# Walking through a minibinder interface with an SCP domain protein

Target, an SCP domain-containing protein from Strongyloidea: MMQTITDVKYMIKKSKYTALSEVNFQRGCLDAHNDLRQRYGVAPLMWSAELADMAHAWAVKLSDRGRILYPELPGIGENILLTEANEHSHLPTGAEVVTSWESEVDQFDFDRPRWNPKCQRFSQMVWRDTTELGAARAWNTAKNCVAVVCFYRPSGNSNAPGTFYFSLIYFLHSLVS

Starting minibinder, 78 residues: MSKAERRADERIRNLYYFAKVAVEGLRKQGLAKEILEVREVVLEVVRAIEKRDEEEAERKFKGFLVYREKVYAIIASQ

Folding the sequences together gives this model.
């Protein structure tokens, strides 16, 4: 019977998922954002407990749902990852998530810009006028679904109409990468 | 879209078109230091636009237009 063995495996993985683990995730997420922002010459983000509480509530909802749903929160930007806690024995760290979102910018066509949520992930992380970050992670062990949610305030893209702002910023970065 | 947002959009489009043309032309001439200079000049104007300070944005953009013509002349000299 696979139920007992599977239950023990998930219980062991769940025991590594603690309150300290979530604080470590949140610190890592903030630090990784601010390391990235330093490379792009923008001021660091400040942690917001309000945004983090909102991110936790949304992450729980997404982990139960098993499919991404973006909230309609005026003035708040968001980045979301949905994944599994598989045999690799750890949940996504803040550094891993930020690195993954940064690397996804390579898929955007900066010469023919169009709507692409993956490009908005990078843009939001380095958005100059954004000042606050709150992040959280939640794990539904029954579905093996992990949700990572980052909320940003003020939302990115609020002061740059059209897609050419993103194309310009990404092009200029490419000249020193 | 407000008048201020429209002006910002027009300036961003001008900066983007210039950056693409200038870097391509300077690269063909092997002028790597000038490429980095273009980047810094363009970023300075972008920062002014992001502040939503119309006087600063206009002043920086006017200075950029003078710089732009200098770069176009360099590229056209070949």
């Amino acid at each position: 019977m696979m139920q007992t063995i599977t239950d023990v495996k998930y219980m062991i993985k769940k025991s590594k998922y603690t309150a300290l683990s979530e604080v470590n995730f949140q610190r890592g997420c903030l630090d990784a954002h601010n390391d990235l922002r330093q490379r792009y010459g923008v001021a660091p983000l400040m942690w917001s407990a309000e945004l983090a509480d909102m991110a936790h509530a949304w992450a729980v909802k997404l982990s139960d749902r098993g499919r991404i749903l973006y909230p309609e929160l005026p003035g708040i930007g968001e980045n979301i990852l949905l994944t599994e806690a598989n045999e690799h024995s750890h949940l996504p760290t803040g550094a891993e998530v930020v690195t993954s979102w940064e690397s996804e910018v390579d898929q955007f066509d900066f010469d023919r810009p169009r709507w692409n949520p993956k490009c908005q992930r990078f843009s939001q992380m380095v958005w100059r006028d954004t000042t606050e970050l709150g992040a959280a992670r939640a794990w539904n062990t029954a579905k093996n679904c992990v949700a990572v949610v980052c909320f940003y305030r003020p939302s990115g893209n609020s002061n740059a109409p059209g897609t050419f702002y993103f194309s310009l910023i990404y092009f200029l970065h490419s000249l020193v990468s | 879209m407000s008048k201020a947002e429209r002006r910002a959009d027009e300036r961003i489009r001008n900066l983007y078109y210039f950056a693409k043309v200038a870097v391509e032309g300077l690269r063909k001439q092997g002028l790597a230091k000038e490429i980095l200079e273009v980047r810094e000049v363009v970023l300075e104007v972008v920062r002014a636009i992001e502040k939503r300070d119309e006087e600063e944005a206009e002043r920086k953009f006017k200075g950029f237009l003078v710089y732009r013509e200098k770069v176009y002349a360099i590229i056209a000299s070949q």

The site centered on a helical, largely hydrophobic stretch of the target carrying F164, Y165, L168, F171, L172 and L175. Around it lay target Y40 and the loop residues F110, D111 and R128. The binder faced this surface with its first two helices. All structures and binding effects here were computed and would need experimental confirmation. Each new design was compared with the working design, the best one up to that point.

## 1. M1N and L15M

Binder M1 had no steady target contact, while L15, in the first helix, grazed target L168. The predicted effect of M1N and L15M on binding was about neutral. M15 rested more fully against that leucine, but the added contact brought the pair no evident benefit, and the starting design stayed in place.

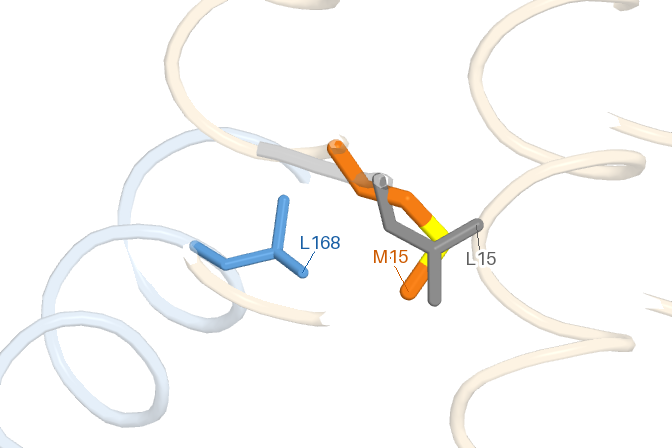
L15M beside target L168, with the old side chain gray, the new one orange and the target blue. Each close-up shows one of several predicted models, with close polar atoms joined by dashes; only those that persist from model to model count as bonds in the text.

## 2. K20F, E50N and K51R

In the first helix, K20 formed a salt bridge with target D111 and touched target F171. In the second, E50 paired with target R128 and hydrogen-bonded to target Y165, while K51 had no steady partner. Grafting K20F, E50N and K51R onto the working design greatly improved its predicted grip, and all three were carried forward.

F20 lay against target F110 and F171, plausibly suiting those aromatic rings better than lysine had. N50 hydrogen-bonded to the target at R128, Y165 and the Y40 backbone; an amide can both donate and accept hydrogen bonds, whereas charged glutamate only accepts. R51 merely brushed target G41. Elsewhere, binder L43 reached target Y40 and binder V46 reached target L168, although binder Y16 lost its hydrogen bond to the target F110 backbone. No single replacement could be credited.

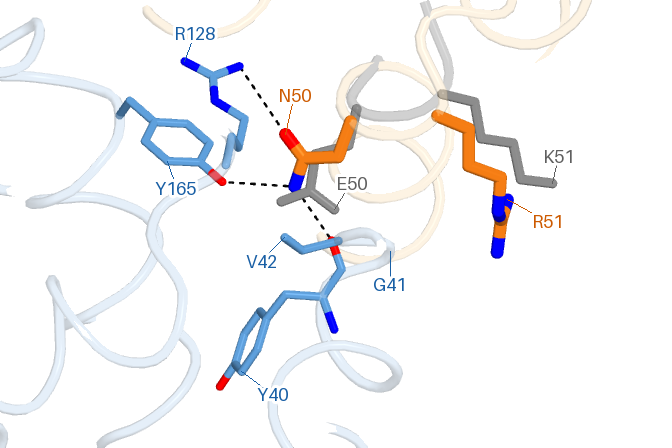
E50N and K51R near target Y40, G41, R128 and Y165, with the old binder laid onto the new pose.

## 3. Y16R, Y17E and L43D

Binder Y16 touched target P113, F164, S167 and L168. Binder Y17 had no steady contact, and L43 met target Y40 and L172. There was reason to expect much weaker binding with Y16R, Y17E and L43D. The variant could not be placed reliably and was dropped. Putting charges against hydrophobic surface was a likely cost, since charged groups resist losing their surrounding water.

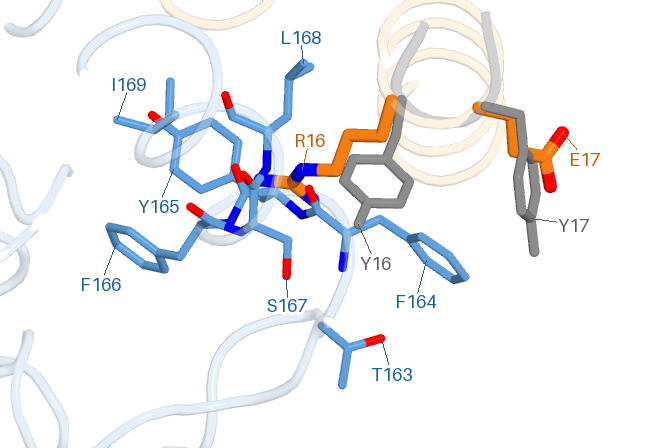
Y16R and Y17E laid onto the earlier design's pose, near target F164, S167 and L168.

## 4. V45I

V45, in the binder's second helix, made no lasting target contact. With V45I, the binder was predicted to outperform the working design, and the replacement was kept. I45 also stayed off the target, but binder Y16 regained its hydrogen bond to the target F110 backbone. The larger side chain may have helped indirectly by adjusting the binder's own packing.

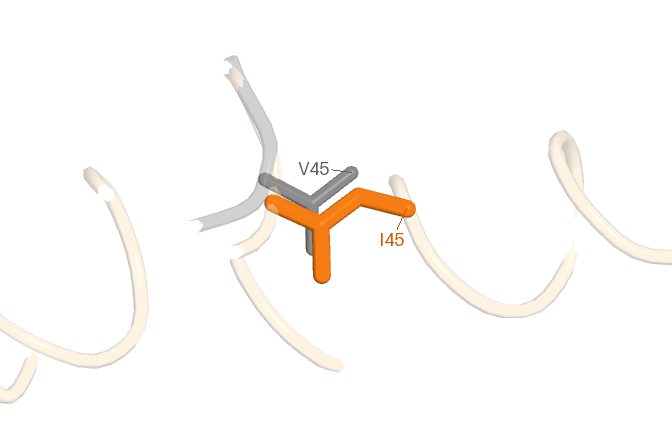
V45I, with no target residue close enough to be drawn.

## 5. F20E and V42Y

Binder F20 contacted target F110, D111 and F171, and binder V42 sat against target L168 and L172. F20E with V42Y was computed to be strongly unfavorable, gave no dependable pose and was discarded. Glutamate may have been repelled by target D111 while giving up aromatic contact, and tyrosine may have crowded the leucines.

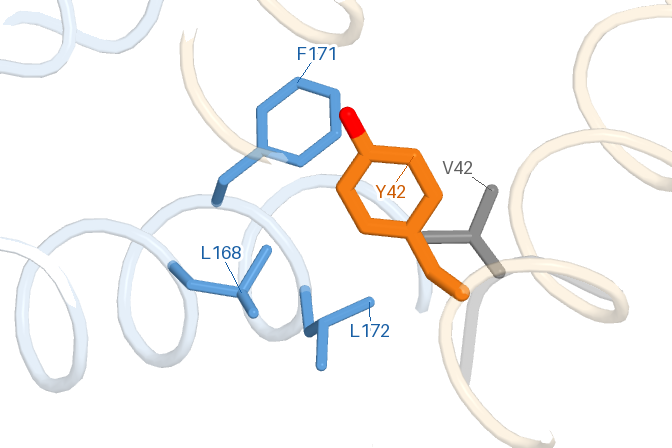
V42Y beside target L168, F171 and L172.

## 6. A19L and F20K

Binder A19 and F20 both leaned on target F171, with F20 also reaching target F110 and D111. Introducing A19L and F20K sharply loosened the predicted grip, so neither was retained. No trustworthy pose emerged. Leucine may have been too large for alanine's space, and the return to lysine removed a ring from an aromatic neighborhood.

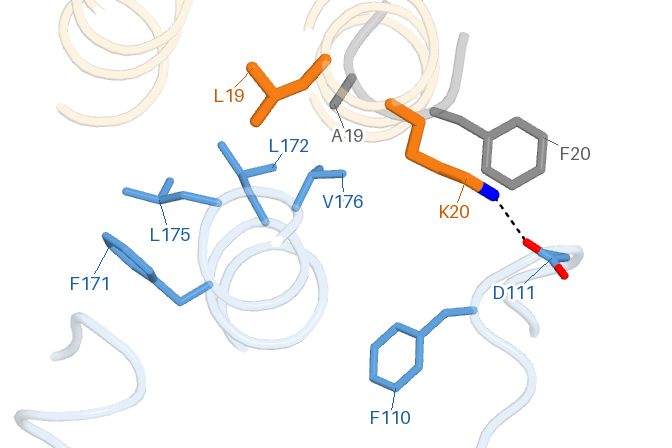
A19L and F20K near target F110, D111, F171 and L175.

## 7. R13E, L15Y and R47K

Binder R13 touched target F164, and L15 now rested on target L168. In the second helix, R47 hydrogen-bonded to the target R39 backbone and lay along target Y40 and G41. R13E, L15Y and R47K were expected to weaken binding greatly and were set aside. Without a reliable pose, the charge reversal, the added bulk and the loss of arginine's broad hydrogen-bonding tip all remained possible causes.

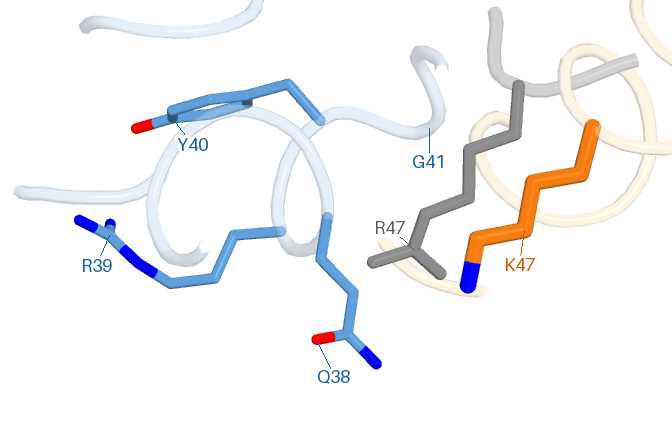
R47K beside target Q38, R39, Y40 and G41.

## 8. R13H and L36I

R13 lay against target F164, while L36, in the second helix, only skimmed target V176. With R13H and L36I, the binder fell far below the working design in predicted binding, and both were dropped. Its placement was uncertain. Histidine may have lacked arginine's reach, although a cost from isoleucine could not be excluded.

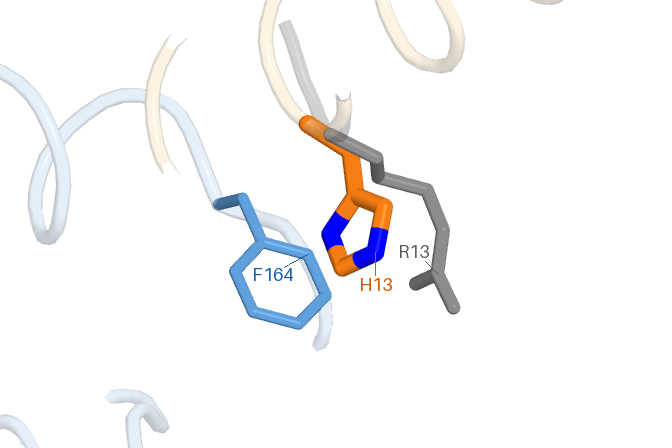
R13H laid onto the earlier design's pose, beside target F164.

## 9. Y16R

Binder Y16 hydrogen-bonded to the target F110 backbone and nestled among target P113, F164, S167 and L168. Y16R alone was predicted to be unfavorable, so tyrosine stayed.

R16 kept much of the packing and hydrogen-bonded to target S167, but the backbone bond disappeared, and binder L15 and V46 lost contact with target L168. Tyrosine's rigid ring and hydroxyl probably fitted this spot better. The loss was smaller than in design 3, suggesting that Y17E, L43D or both had added harm there.

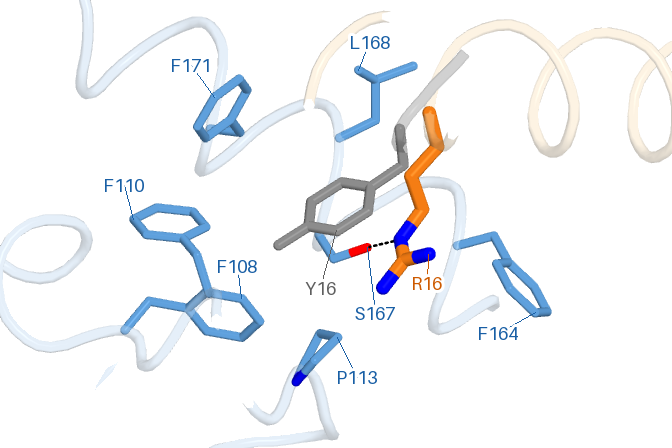
Y16R among target F110, P113, F164, S167 and L168.

## 10. A19K and L43I

Binder A19 touched target F171, and L43 spanned target Y40 and L172. Grafting A19K and L43I onto the working design greatly weakened its modelled hold. The pair yielded no credible pose and was not kept. Both designs that enlarged A19 fared poorly, consistent with limited room, but neither isolated that position. Isoleucine's different branching could also have disturbed packing.

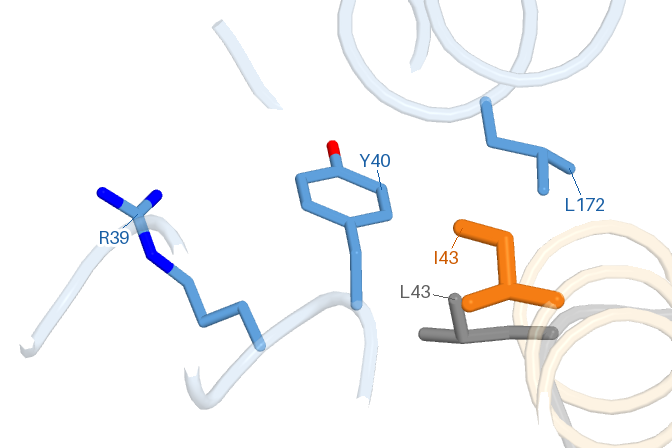
L43I laid onto the earlier design's pose, near target R39, Y40 and L172.

## 11. K3E

K3, early in the binder's first helix, had no steady target contact. There was reason to expect weaker binding with K3E, and lysine was retained. E3 made no steady contact either, so the contacts did not explain the result.

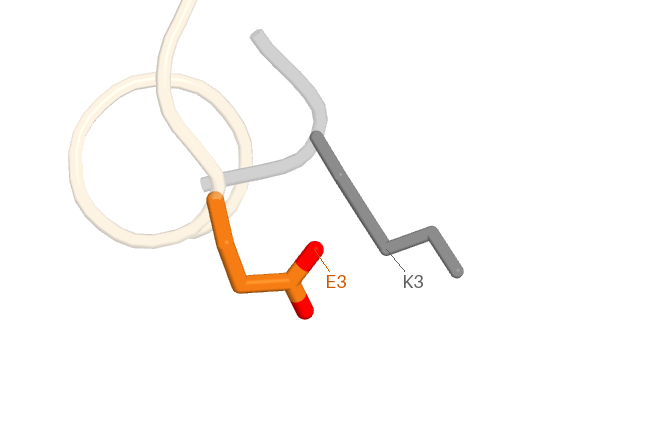
K3E, with no target residue near enough to be shown.

## 12. R47Y

Binder R47 bonded to the target R39 backbone and touched target Y40 and G41. Assessed with R47Y, the binder was predicted to underperform the working design by a wide margin, so arginine remained. No reliable pose was found. Tyrosine probably could not reproduce the way a long, flexible arginine offered a hydrogen bond to that backbone.

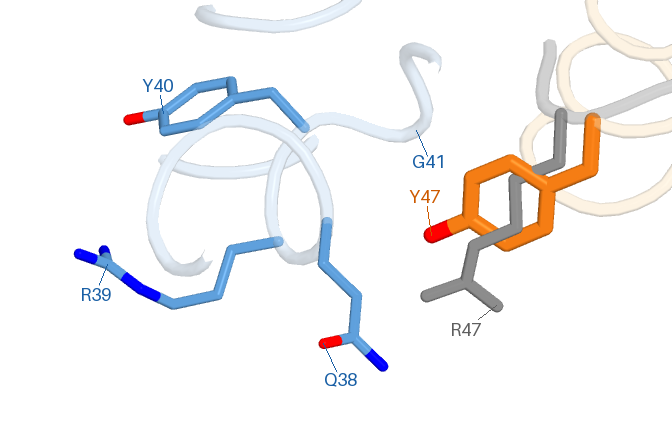
R47Y beside target Q38, R39, Y40 and G41.

## 13. I12W and L36M

I12, in the first helix, sat against target F164, Y165 and L168, while L36 grazed target V176. I12W with L36M was computed to be favorable, and both entered the working design.

W12 kept the same partners, M36 lightly touched target L175 and V176, and binder R39 lost its packing against target L172. Tryptophan's broad ring may have covered the aromatic patch more fully, though its contribution could not be separated from methionine's.

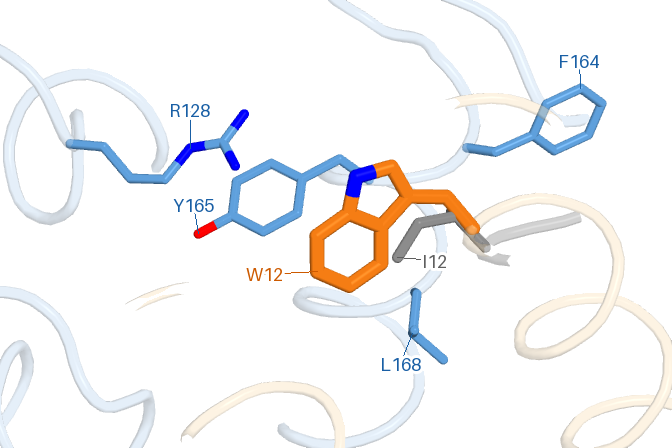
I12W near target R128, F164, Y165 and L168.

## 14. R13I

Binder R13 still rested on target F164. Adding R13I greatly loosened the predicted grip, and it was not adopted. I13 touched the same ring, and binder R39 regained its packing on target L172, so the contacts offered little explanation. Arginine's charge or length may have mattered, which would also fit the designs containing R13E and R13H.

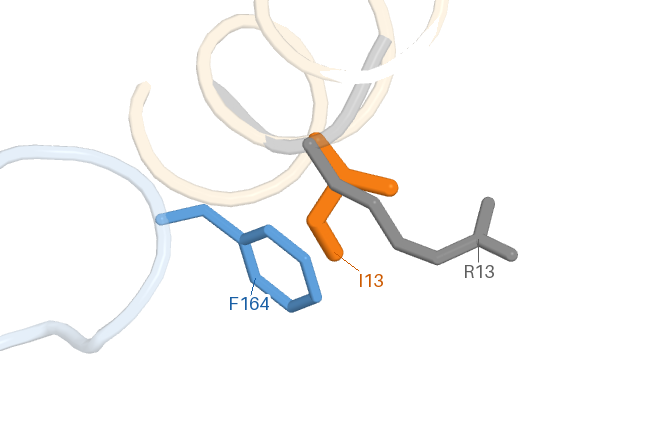
R13I beside target F164.

## 15. Y17A, V42I and N50A

Binder Y17 now touched target F164, and binder V42 met target L168 and L172. N50 hydrogen-bonded to target R128, Y165 and the Y40 backbone. Y17A, V42I and N50A were expected to make binding much weaker and were rejected. The pose was unresolved. Losing asparagine's hydrogen bonds was a plausible cause, as were losing the tyrosine ring and crowding the leucines.

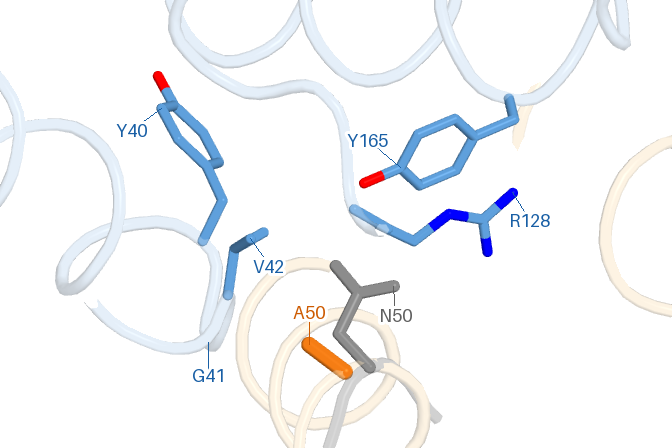
N50A laid onto the earlier design's pose, near target Y40, G41, R128 and Y165.

## The final design and what the target wanted

Design 13 was the best overall, with predicted binding far better than the start and a confidently modelled interface. It carried I12W, K20F, L36M, V45I, E50N and K51R.

Final sequence: MSKAERRADERWRNLYYFAFVAVEGLRKQGLAKEIMEVREVVLEIVRAINRRDEEEAERKFKGFLVYREKVYAIIASQ

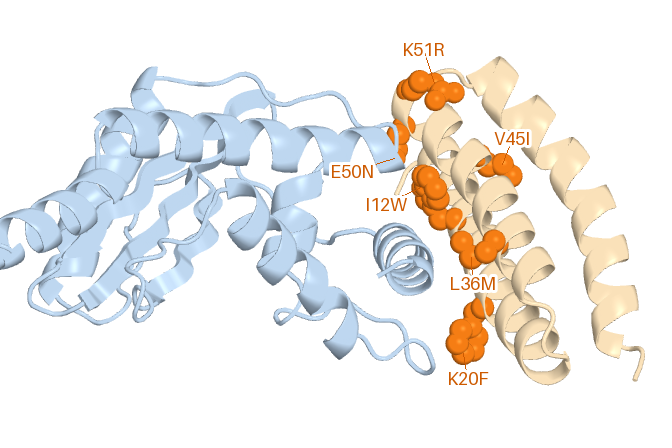
The whole final complex, with the target pale blue, the binder pale orange and side chains that differ from the start as orange spheres.

The predictions favored aromatic side chains along the binder's first helix: W12 against target F164, Y165 and L168, Y16 reaching the target F110 backbone, and F20 against target F110 and F171. Nonpolar binder residues A19, V23, V42, L43 and V46 completed that surface. At its edge, they favored hydrogen bonding from R47 to the target R39 backbone, and from N50 to target R128, Y165 and the Y40 backbone.

Single replacements supported binder K3, R13, Y16, I45 and R47 most directly, even though K3 and I45 lay outside the interface; the case for W12, F20 and N50 rested on combined changes. The predictions argued against replacing R13, Y16 or R47 and, less certainly, against placing charge at binder positions 20 and 43, enlarging positions 19 and 42, or removing the amide at position 50.